# Reshaping a minibinder against a dioxygenase ferredoxin

The surface covered by the binder was a patch of short helix, strand and loop, where aliphatic side chains and a tyrosine lay beside an arginine and exposed backbone. It belonged to the ferredoxin subunit of a toluene 1,2-dioxygenase system from a BD1-7 clade bacterium.

Target sequence: MAFYPLERLINLKDGYRQTFVVNHKELMLVQVAGEHFVFQATCPHKHWPLMAGKIIGKTIECAKHGAQFSMETGLIATDDCSVDCGGLLVRPVVYEGAQIGIDVPASD

Starting binder, 89 residues: MSEEEKRREIEKIKQAFQQEYMEYMMEMMKKRNGQGQQQQQQQQQQQQMQEFLEMLKEEDPEGYEEFEKKMKIYMNVANKQIKRILGLD

A model of the two together, with the target as the first chain:
């Protein structure tokens, strides 16, 4: 595993949200109440972009269907998901010095 | 990890956050005063930063609150890394 940097801590503030493409997968980094979360940038239900979603506490709500997911656990947080949708894929946040990122498989 | 290697890694983390703190402080001071970073010596710089923070606390309490939030995040992240190096997580 190798550290893949996403952002410097100096650039982060509450309300920060940005998407990143890592190994052909789009991930979203957010800061809420001083905590950091990294997760898939598309809703697991219908693949709608979560960048337009509403953050409520530690949940993110898909703007298309209103499904809410915990950014901490990835578990669905609403009763209205009548469709069989899996949870949100979350990535463990990794810090190296004053940088935040994720671990990715090393080449080879 | 040897104890010497642990001490070196912790020092690297401390230095990285010291650099981020200084960069953040200088950008805040530059926005309000327009002064360049090259004008300051280490001792004089610490005094100016302390005076700036006291002024910020009185004149811009929201800005001071944002500074405190960022420092708390820096400390939490640094502590997480240090705890992992020391095996305390």
């Amino acid at each position: 595993m190798a550290f893949y940097p996403l952002e410097r801590l100096i650039n982060l503030k509450d309300g920060y949200r940005q998407t990143f493409v890592v190994n052909h997968k789009e991930l979203m980094l957010v800061q809420v109440a001083g905590e950091h979360f990294v997760f898939q940038a598309t809703c697991p239900h219908k693949h709608w972009p979560l960048m337009a979603g509403k953050i409520i506490g530690k949940t993110i709500e898909c703007a298309k269907h209103g499904a809410q997911f915990s950014m901490e656990t990835g578990l669905i947080a609403t009763d209205d998901c009548s469709v069989d949708c899996g949870g949100l894929l979350v990535r463990p946040v990794v810090y190296e010095g004053a940088q935040i990122g994720i671990d990715v498989p090393a080449s080879d | 990890m040897s104890e010497e290697e642990k001490r070196r890694e912790i020092e690297k983390i401390k230095q990285a956050f010291q650099q981020e703190y200084m960069e953040y402080m200088m950008e805040m001071m530059k926005k309000r005063n327009g002064q360049g970073q090259q004008q300051q010596q280490q001792q004089q710089q610490q005094q100016q930063m302390q005076e700036f923070l006291e002024m910020l606390k009185e004149e811009d309490p929201e800005g001071y609150e944002e500074f405190e939030k960022k420092m708390k995040i820096y400390m939490n992240v640094a502590n997480k890394q240090i705890k992992r190096i020391l095996g305390l997580d």

All structures, and all judgments of whether binding rose, fell or held, came from computation rather than experiment. Each candidate was built from and compared with the best design so far, called the reference. Swaps always refer to binder residues.

## 1. K80R

Lys80, in helix 3, grazed target Tyr95. The K80R substitution was predicted to reduce affinity and was dropped. No reliable binding pose emerged, which so slight an original contact did not explain.

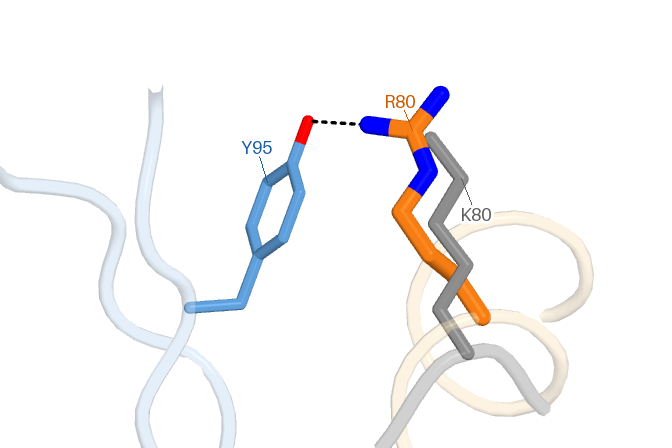
K80R beside target Tyr95, with the old side chain gray, the new one orange and target residues blue. Throughout, dashed lines are the polar contacts of just the one model drawn; the text follows the consensus of the predictions, so the two can differ.

## 2. E20Y + E66Y

Glu20, in helix 1, formed a salt bridge with target Arg8 and lay against Ile10 and Ala98; Glu66, in helix 3, made no lasting contact. Predicted binding was greatly diminished, and the pair was rejected. The pose became uncertain. Losing the charge opposite Arg8 was a plausible cause, although neither swap was tested alone.

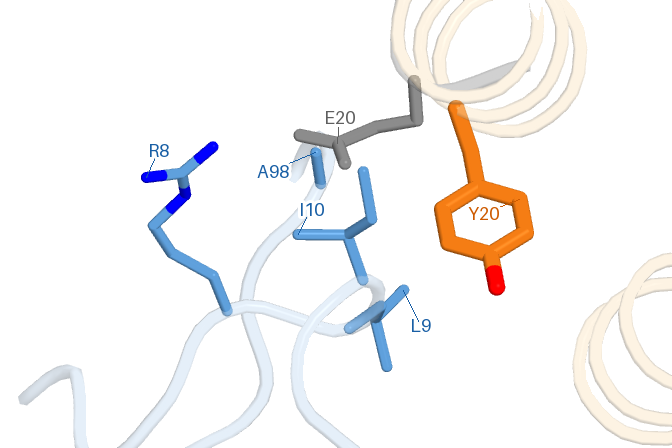
E20Y with target Arg8, Leu9, Ile10 and Ala98.

## 3. A16W + Y24A

In helix 1, Ala16 brushed target Gly97 and Ala98, while Tyr24 rested on Ile10. With these swaps, modelled binding went down sharply, and the reference stood. The complex could not be modelled reliably. Tryptophan may have crowded the target loop, alanine may have uncovered Ile10, or both.

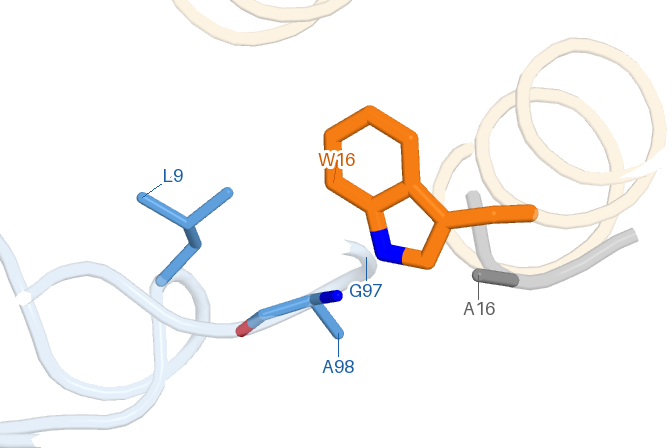
A16W near target Leu9, Gly97 and Ala98.

## 4. Y24F + M26A

Tyr24 covered target Ile10, whereas Met26, also in helix 1, stayed off the target. The change increased predicted affinity, making this candidate the reference. Phe24 kept the Ile10 contact and Ala26 made none. A ring without a hydroxyl may have suited the nonpolar isoleucine, but M26A could also have contributed.

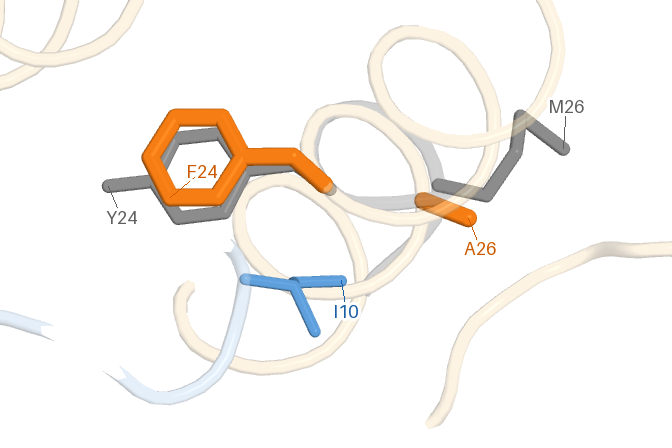
Y24F + M26A with target Ile10.

## 5. E23M + E27I

In helix 1, Glu23 paired with target Arg8 and touched Ile10, which Glu27 only skimmed. The substitutions were roughly neutral for predicted affinity and were not kept. Both new side chains lay against Ile10, but the salt bridge from position 23 was gone. Added nonpolar contact perhaps offset the lost charge pair.

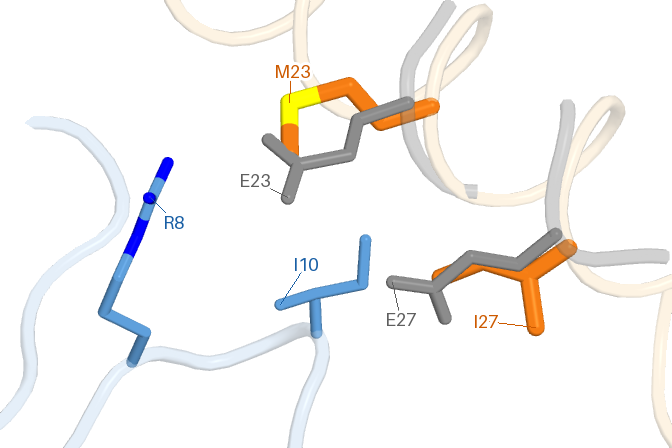
E23M + E27I with target Arg8 and Ile10.

## 6. F17I

Phe17, in helix 1, leaned on target Leu9, Gly97 and Ala98. Computed binding was enhanced by F17I, which was carried forward. Ile17 touched only Ala98, but hydrogen bonds appeared from binder Glu20 to the Leu9 backbone and from binder Tyr74 to the Ile10 backbone. The smaller side chain may have let its neighbors settle closer.

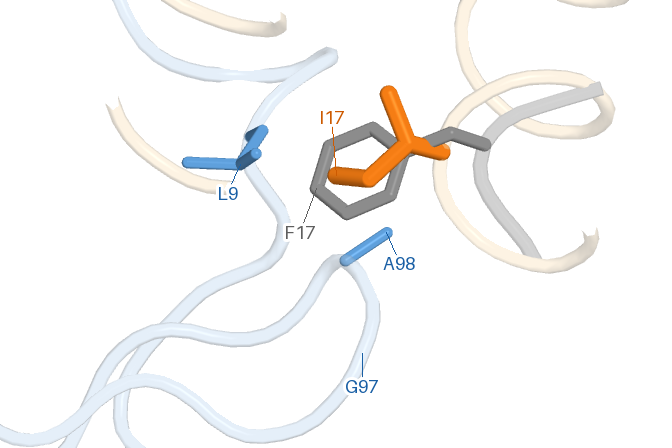
F17I with target Leu9, Gly97 and Ala98.

## 7. F24Y + Y74G

Phe24 rested on target Ile10, while Tyr74, in helix 3, contacted Leu9 and hydrogen-bonded to the Ile10 backbone. Predicted binding fell steeply, and both swaps were discarded.

Tyr24 still reached Ile10, joined by binder Tyr21, but Gly74 made no contact. Binder Glu20 lost its hydrogen bonds to the Leu9 and Ile10 backbone, and Glu23 slipped off Ile10. Replacing a large ring with helix-weakening glycine was the likelier cause, though it was not isolated.

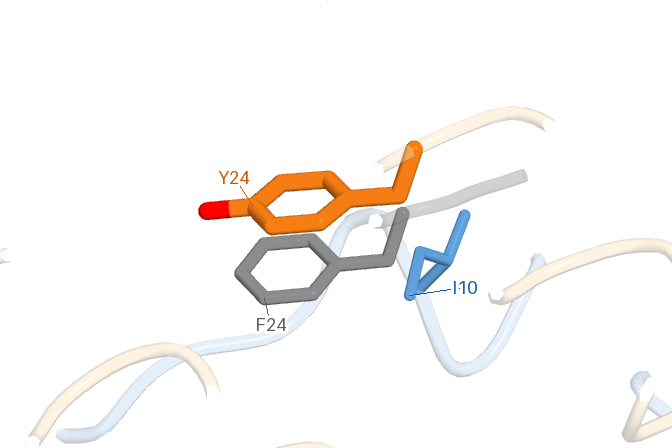
F24Y beside target Ile10.

## 8. K57R

Lys57, in helix 2, had no persistent contact with the target. The K57R change left predicted affinity essentially unaltered and was not adopted. Arg57 also stayed clear, as might be expected of a charge-preserving swap outside the interface.

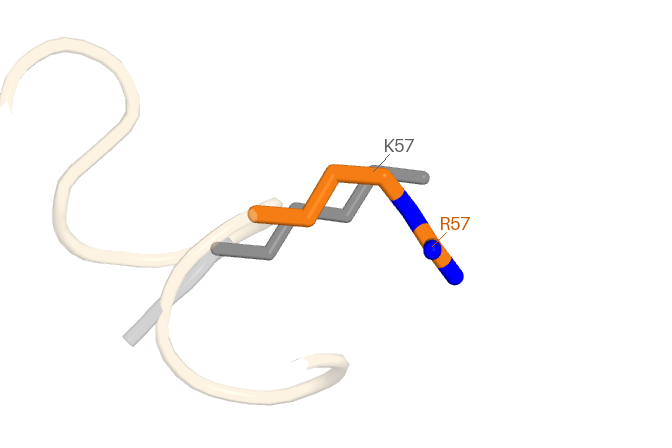
K57R, with no target residue close enough to draw.

## 9. G36P

Gly36 lay in a binder loop away from the interface. The G36P substitution enhanced predicted affinity and entered the reference. Proline made no target contact either. It may have stiffened the loop, but the contacts themselves offered no explanation.

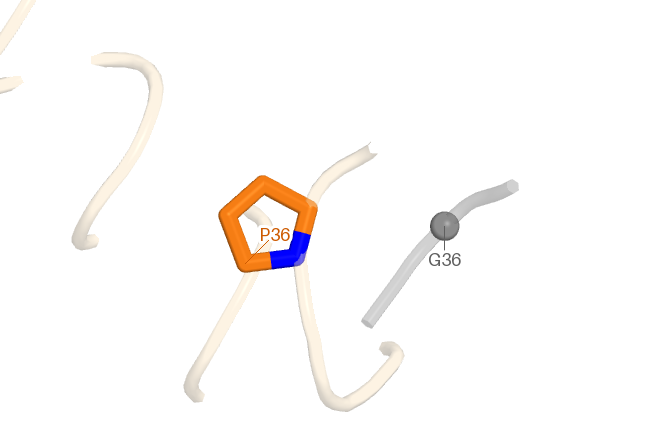
G36P, with the old binder laid onto the new pose and no target residue close enough to draw.

## 10. Y74L

Tyr74 lay against target Leu9 and hydrogen-bonded to the Ile10 backbone. Modelled binding was strongly diminished by Y74L, so tyrosine stayed.

Leu74 retained the Leu9 contact without the hydrogen bond. In binder helix 1, Ile17 lost Ala98, Glu27 lost Ile10, and Glu20 lost its bond to the Leu9 backbone. Nonpolar character alone was apparently insufficient; tyrosine's shape and reach may have helped seat both helices.

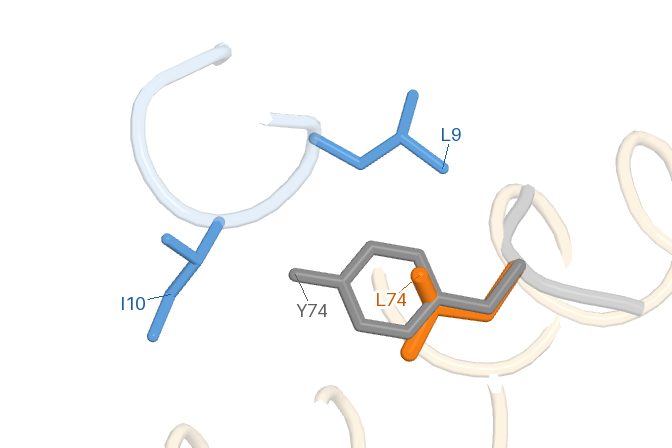
Y74L with target Leu9 and Ile10.

## 11. M49N + V77A

Met49, in helix 2, was off the interface, while Val77, in helix 3, touched target Leu9 and Tyr95. Predicted binding went down markedly, and the reference was retained. No dependable pose was found. Alanine may have left a gap against those hydrophobic residues, or asparagine may have unsettled the binder's fold.

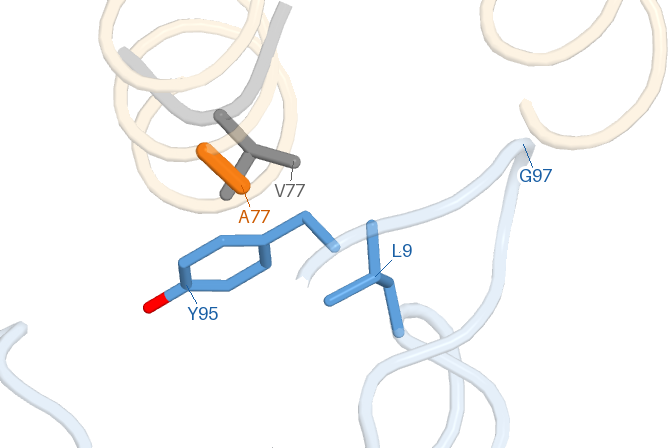
V77A with target Leu9, Tyr95 and Gly97.

## 12. I17M + Y74F

Ile17 contacted target Ala98, and Tyr74 engaged Leu9 and the Ile10 backbone. The change decreased predicted affinity and was set aside. Met17 touched Leu9 instead, while Phe74 kept Leu9 but could not form the hydrogen bond. The milder loss than with leucine suggested some value in the ring itself, though I17M blurred that comparison.

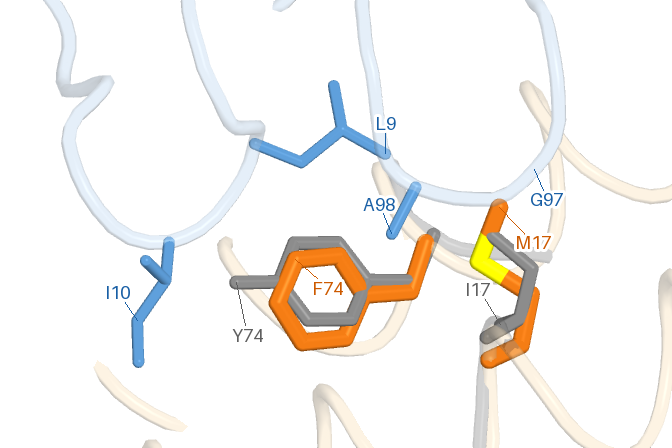
I17M + Y74F with target Leu9, Ile10, Gly97 and Ala98.

## 13. I73K + Q81Y

In helix 3, Ile73 met target Gly34, while Gln81 lay along Tyr95 and Glu96 and hydrogen-bonded to the Gly97 backbone. The substitutions greatly reduced predicted affinity and were rejected. The binder could no longer be placed with confidence. Either a charge at a nonpolar contact or a bulky ring replacing the bonded amide could have been responsible.

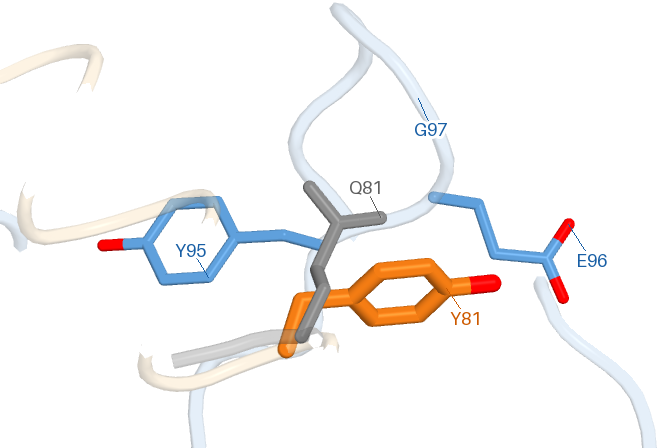
Q81Y with target Tyr95, Glu96 and Gly97, the variant laid onto the earlier design's pose.

## 14. I13V + A78M

Neither Ile13 in helix 1 nor Ala78 in helix 3 held a contact with the target. Computed binding was enhanced, and this candidate became the reference. The new residues also stayed off the target, and binder Ile17 lost its Ala98 contact. Adjusted packing within the binder was possible, but the contacts did not account for the gain.

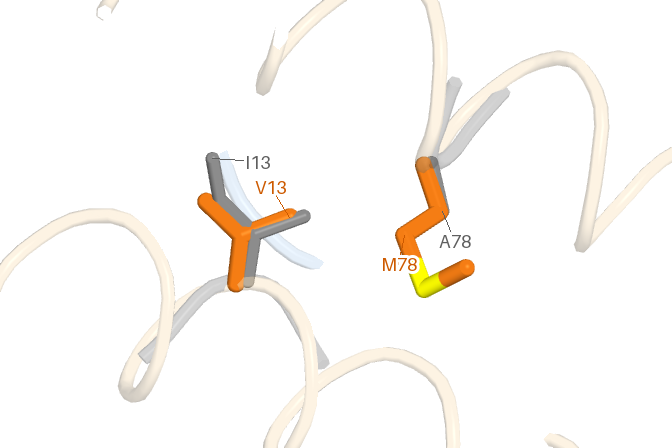
I13V + A78M, with no target residue close enough to draw.

## 15. I73L

Ile73 sat against target Gly34. With I73L, predicted binding stayed about level, and isoleucine was kept. Leu73 lightly brushed Leu9, Leu12, Gln31, Gly34 and His36, while binder Tyr74 lost its hydrogen bond to Ile10. Broader contact may have compensated, and that bond alone seemed not to explain tyrosine's value.

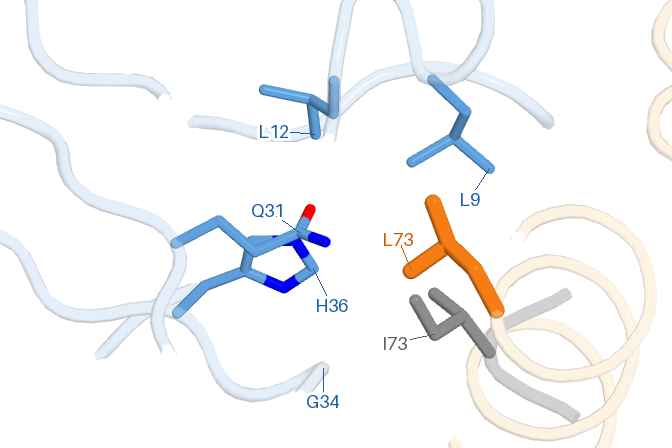
I73L among target Leu9, Leu12, Gln31, Gly34 and His36.

## 16. G63A + K80R

In helix 3, Gly63 was clear of the target, and Lys80 now rested on Tyr95. The change made little difference to predicted affinity and was not retained. Ala63 made no contact, and Arg80 preserved the one with Tyr95. The earlier penalty for K80R therefore seemed to depend on context, whether the intervening swaps or G63A.

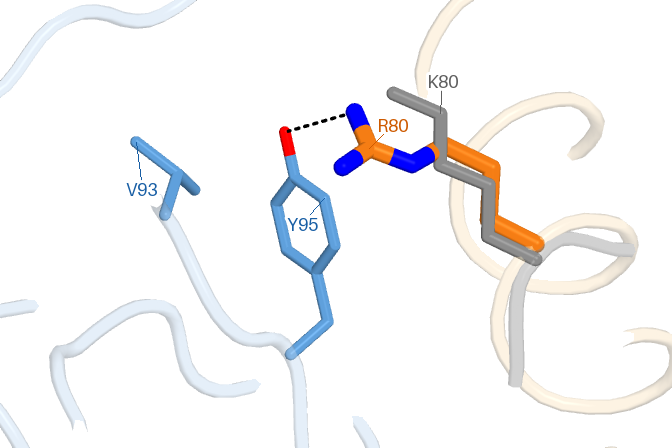
K80R beside target Val93 and Tyr95.

## 17. G34I + Q42N

The binder's own Gly34, in a loop, and Gln42, in helix 2, both lay outside the interface. The substitutions enhanced predicted affinity and were carried forward. Neither new residue engaged the target. Replacing another glycine may have restrained the loop, but the contacts gave no reason, and the swaps were not separated.

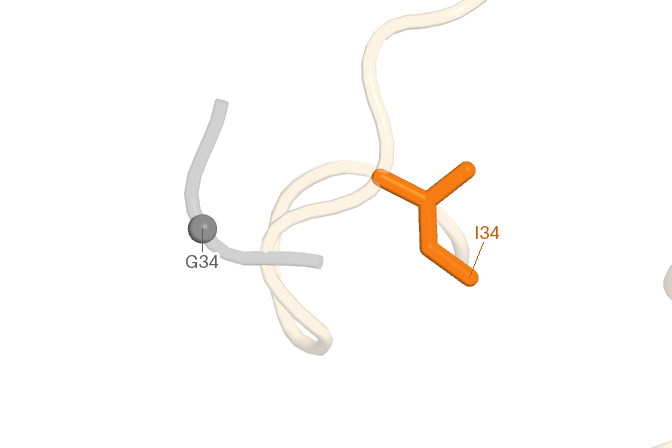
G34I, with the old binder laid onto the new pose and no target residue close enough to draw.

## 18. I73M

Ile73 still contacted target Gly34. Modelled binding was largely unaffected by I73M, and the reference stood. Met73 reached Leu9 and His36, while binder Tyr74 again lost its bond to Ile10. As with leucine, a different nonpolar side chain appeared to trade contacts without net benefit.

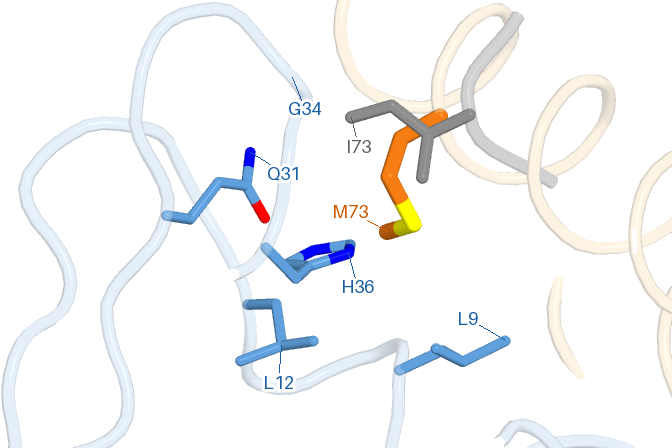
I73M among target Leu9, Leu12, Gln31, Gly34 and His36.

## What the target wants from a binder

The best design was candidate 17, carrying I13V + F17I + Y24F + M26A + G34I + G36P + Q42N + A78M. Its interface was modelled with confidence, and its predicted binding was far better than that of the starting design.

Final sequence: MSEEEKRREIEKVKQAIQQEYMEFMAEMMKKRNIQPQQQQQNQQQQQQMQEFLEMLKEEDPEGYEEFEKKMKIYMNVMNKQIKRILGLD

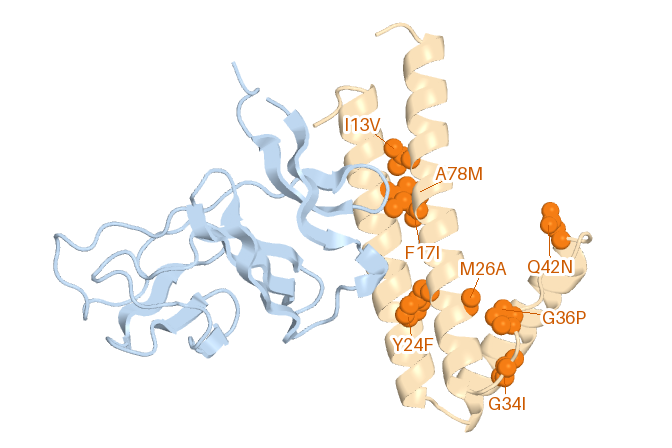
The final complex, with the target pale blue, the binder pale orange and side chains that differ from the start as orange spheres.

The predictions favored surrounding target Leu9 and Ile10 with nonpolar contacts while hydrogen-bonding to the nearby backbone. In binder helix 1, this meant Phe24 on Ile10, isoleucine rather than phenylalanine at 17, and a small Ala16 against Gly97. Glu20 and Glu23 paired with target Arg8, although Glu23 could be exchanged alongside E27I.

In helix 3, tyrosine at 74 had the clearest support, and position 73 accepted isoleucine, leucine or methionine. Val77 spanned target Leu9 and Tyr95, Lys80 rested on Tyr95, and Gln81 bonded to the Gly97 backbone. Lys70 bonded to the backbone of Leu9, Ile10 and Leu12, and Arg84 to that of Tyr95, though neither was varied.

The predictions argued against replacing Tyr74. Less certainly, because the swaps came in pairs, they disfavored large aromatics at 16, 20 or 81, alanine at 24 or 77, and lysine at 73. They also rewarded changes away from the target, notably proline at loop position 36, so the binder's own structure deserved attention alongside its contacts.